The target is a DNA methyltransferase from the Terrabacteria group, possibly a single domain of it.

Target sequence: MDRALAARMLEVVQDIPPGRVATYGDVAARAGSASPRFAGWVLAHLSDETTPWHRVIRADGRLVAALREEQSRRLRTEGVPVDDGRVDLAHYRLRE

Starting antibody Fv, with heavy (HC) and light (LC) chains each numbered sequentially: VH: QVQLQQSGADLVRPGASVKLSCTASGFPISRYSMHWVKQRPEQGLEWIGRINGQDGSTKYAPKFQDKATLTADTSSNTAYLQLSSLTSEDTAVYYCGRQLLGISWGQGTTLTVSS VL: DIVMTQSQKLMSTSVGDRVSITCKASQIVGLHLAWYQQKPGQSPKPLIYLASVRHTGVPDRFTGSGSGTDFTLTINNVQSDDLADYFCLQYLNGRLTFGAGTKLELK

Predicted starting complex, target first:
């Protein structure tokens, strides 16, 4: 496991502001990786209490099924609507 | 550029209260958890508590639950540690720290409690 | 509370040696383990996070290893500038606990 890359991915996630989302591909790209799958693994296994993992979603705007209820709750609290397990990326995706 | 600037050394009397400050530059405290720790000479670091800059929630170590109050002011980008009912046991250096993959500490504030 | 134990309070060494400082957690903390260096009158300097990732500017002779509960900081080719206190920190659940520290000194 590339722990240095994992650390960079966690740093990228920490900088996502409340009210915005990023895709797993966005996290990977900003960390210098072509692997959205590794970003998913990092969040699942290396997140701590302060990691805003709920702000990271799939490229199609869907939430991960196993986390959908909790992730929806956290996103809605931050003013990000979730409709049928989906976020409107055009409005809420982190820019740049 | 990330920096935590803590308030200057303070000398206070037993029984008083004090409010120590920790001003961040280079990042908004509203995005991070901010921790406070106490270090006395020849003793290790003790965790006091943390304030989550995102929602204002706090956690305290049991030892400090009735001693410390953590607050944050996002408009001034400053975290605060208030210590009450001071005794000589509160004489220490106090550090604030930002949590991001571990903790990055400020320079510390020396508090001396003496009559 | 997750108790962090550094069983070695003091370690004597010589310049050029290899030293290993241990830290044990009372519960599984996974990779949420950091190492710090502290010299008298200074704030703690971060060395390692995620058990093994060197902080920016930390020389390669500092390596962290372990996962779960048993962790080691290894200093290869010890230099006089490395004489300091070293302590571990777990940061798993937003509650921090620290090892008591290991002082590294010259023989």
């Amino acid at each position: 496991m590339d722990r240095a890359l994992a650390a960079r991915m966690l740093e990228v996630v920490q900088d996502i502001p409340p009210g915005r989302v990023a895709t797993y591909g966005d996290v990977a790209a900003r960390a210098g990786s072509a692997s959205p799958r590794f970003a998913g693994w990092v969040l699942a296994h290396l997140s701590d209490e302060t990691t805003p993992w709920h702000r990271v979603i799939r490229a199609d705007g869907r939430l991960v099924a196993a986390l959908r209820e909790e992730q929806s709750r956290r996103l809605r609290t931050e003013g990000v609507p979730v409709d049928d397990g989906r976020v409107d990326l055009a409005h809420y995706r982190l820019r740049e | 550029q990330v920096q935590l600037q803590q308030s200057g050394a303070d000398l206070v009397r037993p029984g008083a209260s004090v409010k120590l400050s920790c001003t961040a530059s280079g990042f908004p405290i509203s995005r991070y958890s901010m921790h406070w720790v106490k270090q006395r000479p020849e003793q290790g670091l003790e965790w006091i508590g943390r304030i989550n800059g995102q929602d204002g929630s706090t956690k305290y170590a049991p030892k400090f639950q009735d001693k410390a109050t953590l607050t944050a002011d996002t408009s001034s980008n400053t975290a605060y540690l208030q210590l009450s009912s001071l005794t000589s046991e509160d004489t220490a250096v106090y550090y604030c720290g930002r949590q991001l993959l571990g903790i990055s500490w400020g320079q510390g504030t020396t508090l001396t409690v003496s009559s | 509370d997750i108790v962090m134990t550094q069983s070695q309070k003091l370690m004597s060494t010589s310049v050029g040696d290899r030293v290993s400082i241990t830290c044990k957690a009372s519960q599984i903390v996974g990779l949420h383990l950091a190492w710090y260096q502290q010299k008298p009158g200074q704030s703690p300097k971060p060395l390692i996070y995620l058990a093994s990732v060197r902080h920016t500017g930390v020389p390669d002779r500092f390596t962290g290893s372990g996962s779960g509960t048993d962790f080691t900081l290894t200093i290869n080719n010890v230099q006089s500038d490395d004489l300091a206190d070293y302590f571990c920190l777990q940061y798993l659940n937003g509650r921090l606990t620290f090892g008591a520290g290991t002082k590294l000194e010259l023989k």

All structures and binding effects described here are computed predictions, not experimental measurements.

The first trial changes LC leucine 31 to proline in CDR-L1, where the leucine rests against target Arg3 and Leu46. The variant is a comparable predicted binder, so the starting design remains the parent sequence. Proline keeps Leu46 and lets go of Arg3, while the backbone of LC Leu50 gains a hydrogen bond to that arginine, perhaps offsetting the loss.

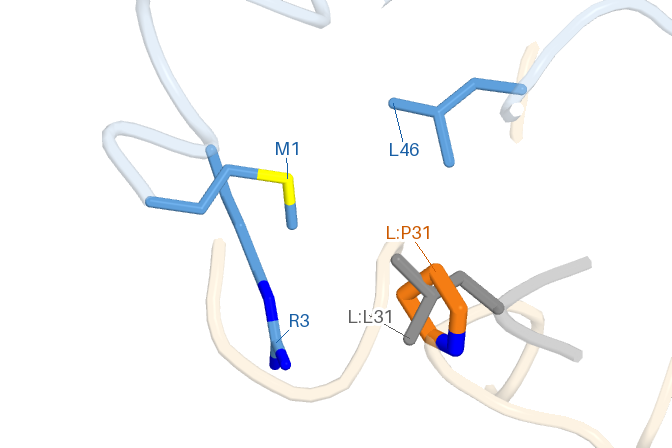
LC leucine 31 (gray) to proline (orange), with target Met1, Arg3 and Leu46 in blue. In every panel, a dashed line is a polar contact in that particular model; the text goes by what most predictions agree on, which may be fewer bonds.

Next comes LC tyrosine 91 to arginine, at a CDR-L3 position with no stable target contact. This gives a poorer predicted binder and is dropped. The arginine only grazes target Asp48 and forms no salt bridge. The contacts do not explain the decline, though the tyrosine may help support the antibody's own loops.

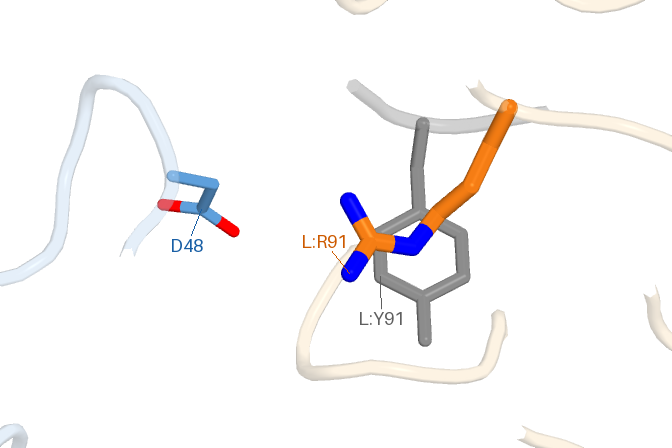
LC tyrosine 91 to arginine, beside target Asp48.

In CDR-H2, HC glutamine 54 to asparagine shortens a side chain that brushes target Gln14 and Thr50. The predicted binder is neither better nor poorer, and glutamine stays. Asparagine makes no lasting contact, which suggests that those light touches contribute little in this parent sequence.

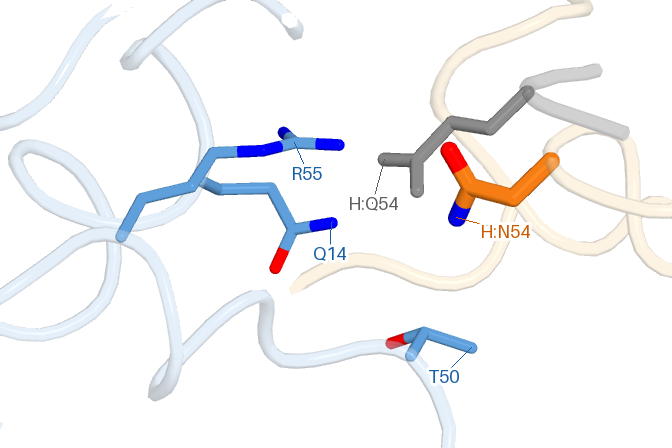
HC glutamine 54 to asparagine, with target Gln14, Thr50 and Arg55.

LC glycine 94 to threonine adds a branched side chain where CDR-L3 just reaches target Glu49. The result is an equivalent predicted binder and is not kept. Threonine meets Glu49 as faintly as glycine does, so its extra atoms apparently find nothing useful to do.

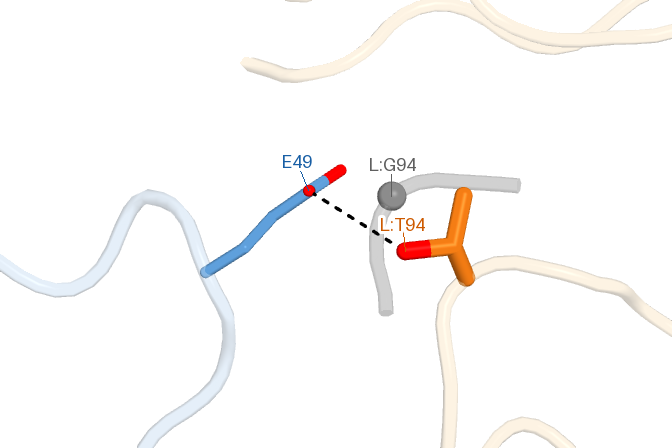
LC glycine 94 to threonine, near target Glu49.

One position earlier, LC asparagine 93 to aspartate puts a negative charge on another residue that skims target Glu49. It makes about as good a predicted binder, and the parent sequence stands. Aspartate has no persistent contact; like charges may keep apart here, but there is little interaction to lose.

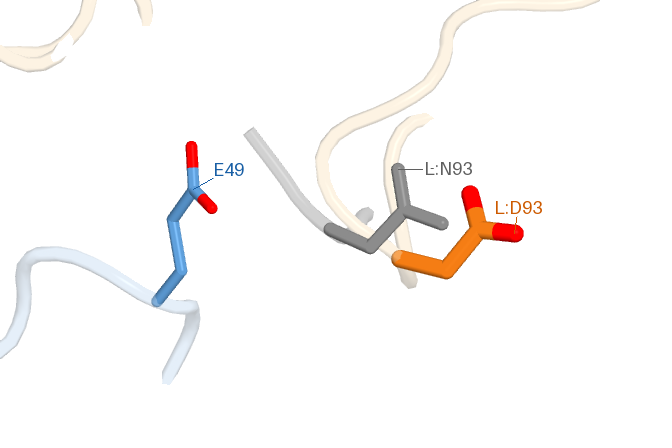
LC asparagine 93 to aspartate, near target Glu49.

LC leucine 92 to arginine alters a CDR-L3 residue that does not consistently reach the target. As a predicted binder the variant is much the same, and leucine is retained. Arginine finds no partner either, so its charge probably lies too far from the target's acidic residues to matter.

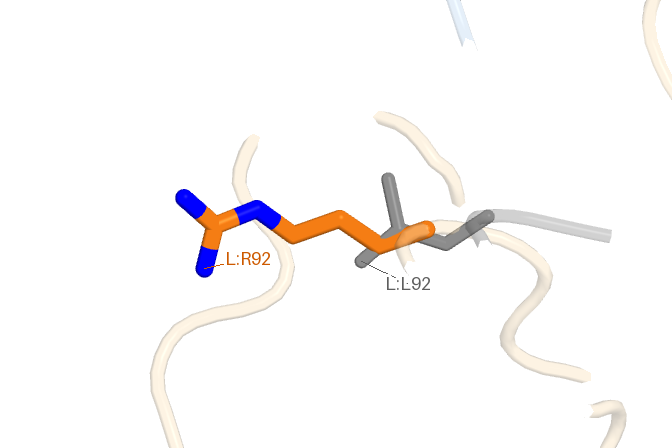
LC leucine 92 to arginine, with no target residue close enough to draw.

In CDR-L2, LC serine 52 to proline replaces a residue that lies against target Arg3 and hydrogen bonds to it. The mutation yields a poorer predicted binder and is discarded. Proline loses both interactions. It has no hydroxyl to accept a hydrogen bond from arginine, which is the likely cause, and its ring may also constrain the loop.

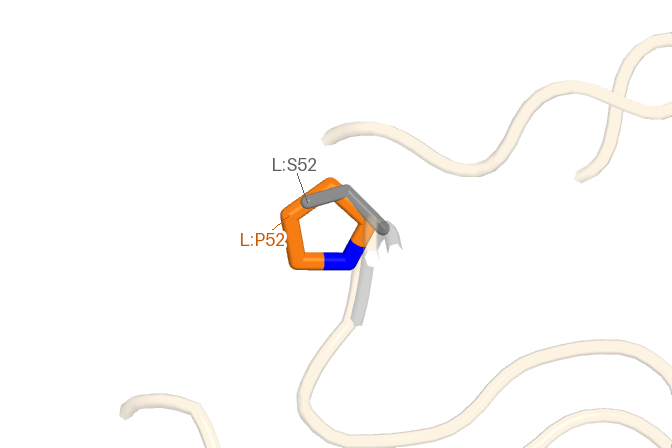
LC serine 52 to proline, with the old binder overlaid on the new pose and no target residue near enough to draw.

HC arginine 31 to asparagine removes a charge from CDR-H1, where the arginine lightly touches target Gln14, Asp15 and Pro17. The predicted binder is on a par with the parent sequence, which is kept. Asparagine still brushes Gln14 and Asp15 but misses Pro17. Neither side chain seems to engage this patch firmly.

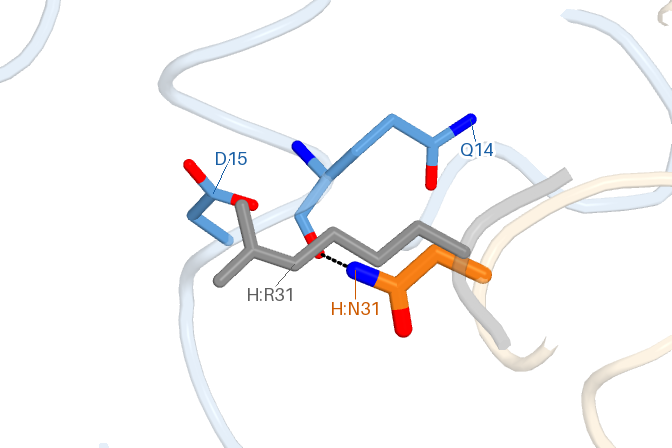
HC arginine 31 to asparagine, with target Gln14 and Asp15 and the old binder overlaid on the new pose.

Back in CDR-L1, LC leucine 31 to methionine revisits the contact with target Arg3 and Leu46. This is a similar predicted binder and is not adopted. Methionine keeps both partners and also reaches target Met1. With leucine, proline and methionine faring alike, some nonpolar contact with Leu46 may be enough in this parent sequence.

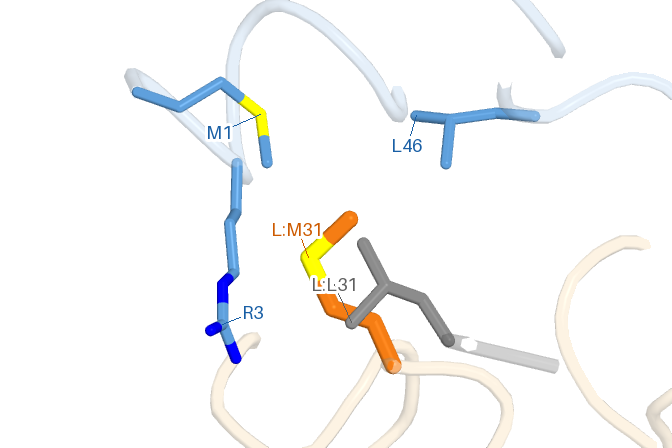
LC leucine 31 to methionine, with target Met1, Arg3 and Leu46.

HC leucine 100 to histidine changes a CDR-H3 residue lying against target Glu11 and Gln14. The variant is a better predicted binder and becomes the parent sequence. Histidine contacts the same helical residues, so new partners do not explain the gain. A polar imidazole plausibly suits a carboxylate and an amide better than leucine, which covers them without offering hydrogen bonds.

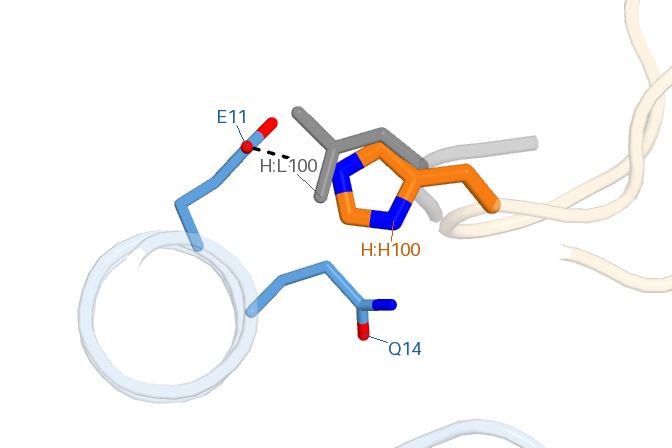
HC leucine 100 to histidine, against target Glu11 and Gln14.

The next trial is HC glutamine 54 to serine. In the current parent sequence, this glutamine leans on target Thr50 and hydrogen bonds to its backbone. Serine makes for a poorer predicted binder, so glutamine remains. The position loses its hold on the target, although HC Lys59 gains a salt bridge to target Glu49, and HC Gln99 bonds to target Asp48 and meets Thr50. Shortening probably costs more than it did with asparagine because the glutamine now has a firm contact to lose.

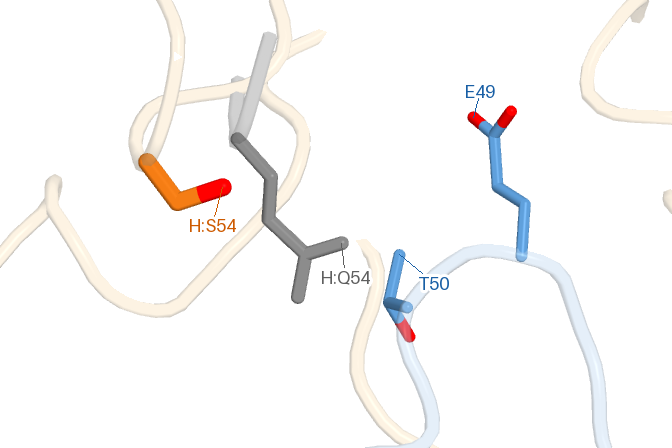
HC glutamine 54 to serine, with target Glu49 and Thr50.

LC valine 53 to tyrosine enlarges a CDR-L2 residue seated on target Arg3 and Ala4. The outcome is a poorer predicted binder, and the mutation is set aside. Tyrosine keeps those contacts and adds target Ala7, while LC His32 gains a hydrogen bond to the backbone of target Leu46. However, LC Tyr49 loses Ala7, and Arg3 loses both its contact with LC Leu31 and its hydrogen bond to the LC Gly66 backbone. The ring appears to make room at its neighbours' expense.

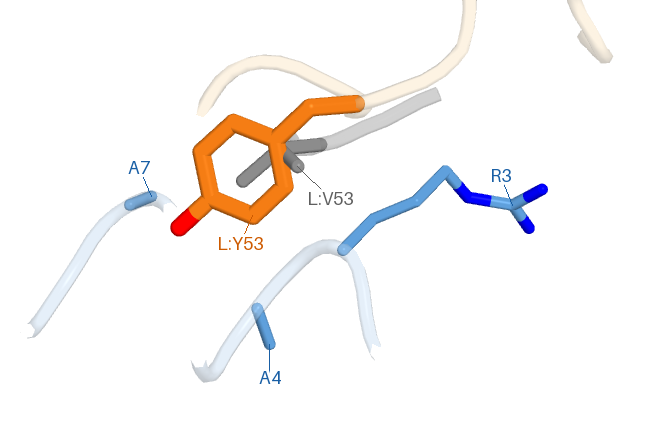
LC valine 53 to tyrosine, with target Arg3, Ala4 and Ala7.

HC leucine 101 to valine trims the CDR-H3 side chain that sits against target Leu10 and Glu11. A better predicted binder results, and it is carried forward as the parent sequence. Valine holds the same partners, but contacts shift elsewhere. HC Arg31 settles on target Pro17, HC Tyr32 hydrogen bonds to target Asp15, and HC Gln54 meets target Pro18. Meanwhile, the HC Arg31 backbone loses its bond to target Gln14, and target Glu49 loses a hydrogen bond from HC Ser33 and packing from HC Arg50. The smaller residue may let the heavy chain seat itself closer to the proline loop.

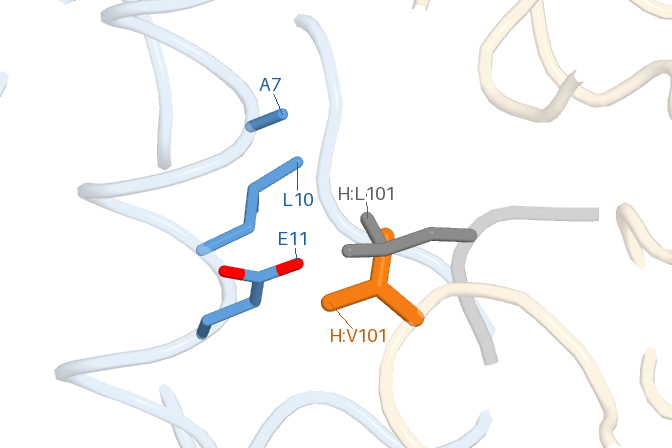
HC leucine 101 to valine, with target Ala7, Leu10 and Glu11.

In CDR-H1, HC tyrosine 32 to asparagine replaces a residue that contacts target Gln14 and hydrogen bonds to Asp15. The variant is a roughly equal predicted binder, and tyrosine stays. Asparagine only grazes Gln14, and HC His100 loses its packing against target Asp15. The contacts do not explain why these losses are tolerated.

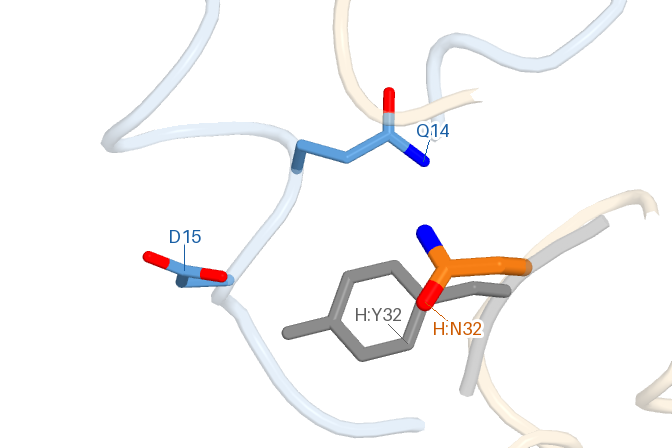
HC tyrosine 32 to asparagine, with target Gln14 and Asp15.

LC leucine 92 to isoleucine moves the branch point of a side chain that now skims target Asp48 and Glu49. The predicted binder is no better or poorer, leaving the parent sequence unchanged. Isoleucine makes no stable contact. Together with the arginine trial, this suggests a peripheral position.

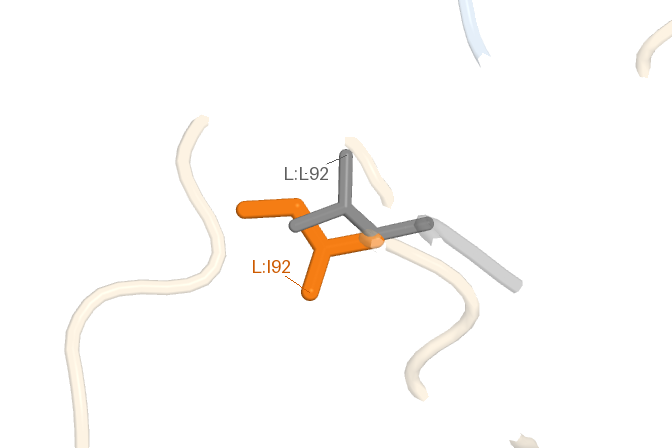
LC leucine 92 to isoleucine, with no target residue within drawing distance.

HC arginine 31 to glutamine changes a residue that now rests on target Pro17. This produces a better predicted binder, which takes over as the parent sequence. Glutamine hydrogen bonds to the backbone of target Asp15 and lies along Pro17 and Pro18. LC Asn93 also engages, bonding through its backbone to target Asp48, touching target Glu49 and bonding to that residue's backbone. Lost are the HC Arg50 salt bridge to Glu49 and the packing of HC Tyr32 on target Gln14 and of LC Leu31 on target Leu46. Glutamine's length may place its amide where asparagine could not reach, though asparagine was tried in an earlier parent sequence.

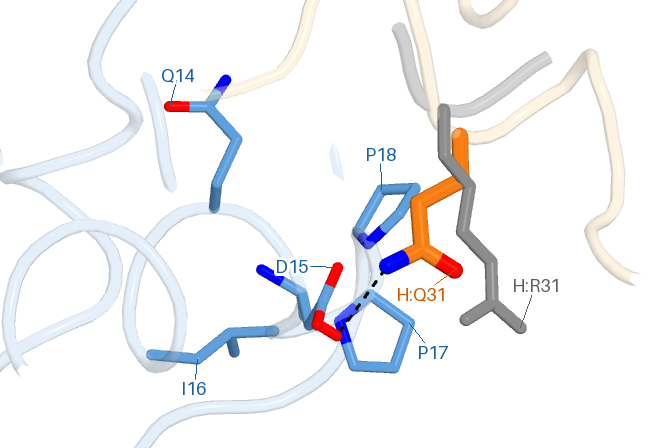
HC arginine 31 to glutamine, with target Gln14, Asp15, Ile16, Pro17 and Pro18.

LC leucine 50 to asparagine makes a polar substitution where CDR-L2 covers target Ala7 and Leu10. The variant is a far poorer predicted binder and is rejected. Asparagine keeps Ala7 but loses Leu10, while LC Leu31 regains target Leu46 and the LC Gly66 backbone bonds to target Arg3. The likely problem is an amide shedding water against nonpolar side chains that cannot hydrogen bond in return.

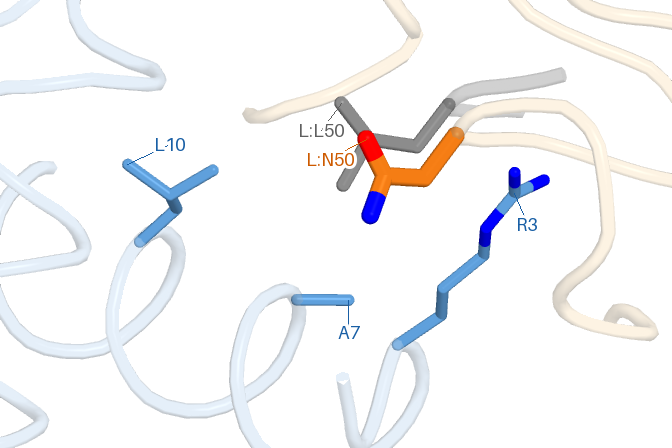
LC leucine 50 to asparagine, with target Arg3, Ala7 and Leu10.

LC serine 52 to arginine again replaces the hydroxyl-bearing residue that touches and hydrogen bonds to target Arg3. Compared with the parent sequence it is a far poorer predicted binder, so serine stays. The new arginine still contacts Arg3, and LC Leu31 regains target Leu46, but the hydrogen bond is gone, as it was with proline. Bringing two positive charges together probably adds to the cost.

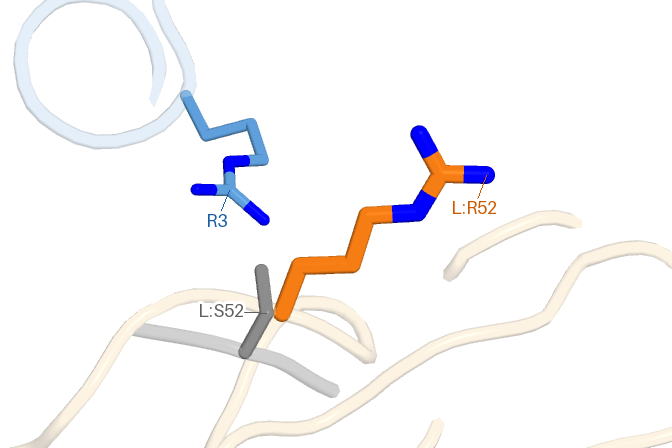
LC serine 52 to arginine, beside target Arg3.

The best design combines HC arginine 31 to glutamine, HC leucine 100 to histidine and HC leucine 101 to valine. It is a far better predicted binder than the starting antibody, and its interface is modelled with confidence.

Final sequence: VH: QVQLQQSGADLVRPGASVKLSCTASGFPISQYSMHWVKQRPEQGLEWIGRINGQDGSTKYAPKFQDKATLTADTSSNTAYLQLSSLTSEDTAVYYCGRQHVGISWGQGTTLTVSS VL: DIVMTQSQKLMSTSVGDRVSITCKASQIVGLHLAWYQQKPGQSPKPLIYLASVRHTGVPDRFTGSGSGTDFTLTINNVQSDDLADYFCLQYLNGRLTFGAGTKLELK

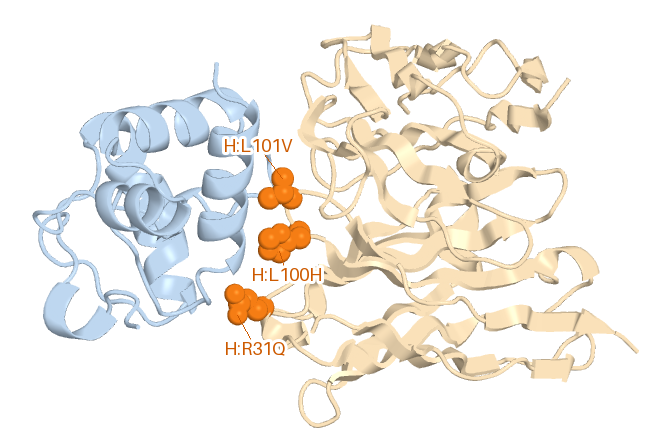
The final complex, with the target in pale blue, the binder in pale orange and the side chains that differ from the start as orange spheres.

Against this target, the predictions favor a binder that follows the changing chemistry of the helix from Arg3 to Asp15. Target Arg3 prefers a small hydrogen bonding partner, LC Ser52, with compact LC Val53 alongside. Nonpolar target Ala7 and Leu10 want hydrophobic cover, supplied by LC Leu50, LC Tyr49 and HC Val101, where valine does better than leucine. The polar stretch of target Glu11, Gln14 and Asp15 suits HC His100, which hydrogen bonds to Asp15 in the final model.

Beyond that helix, the predictions favor long, neutral amides: HC Gln31 reaches the target's Asp15 backbone, Pro17 and Pro18, while HC Gln54 meets Pro18 and bonds to target Arg55 and Glu78. LC His32, LC Asn93 and HC Gln99 line the target from Leu46 to Thr50, although the mutations tried at LC positions 31 and 92 to 94 make little difference. The changes to avoid, by these predictions, are a polar residue like asparagine at LC 50, arginine or proline at LC 52, a bulky ring at LC 53, arginine at LC 91, and shortening HC Gln54 once it engages the target.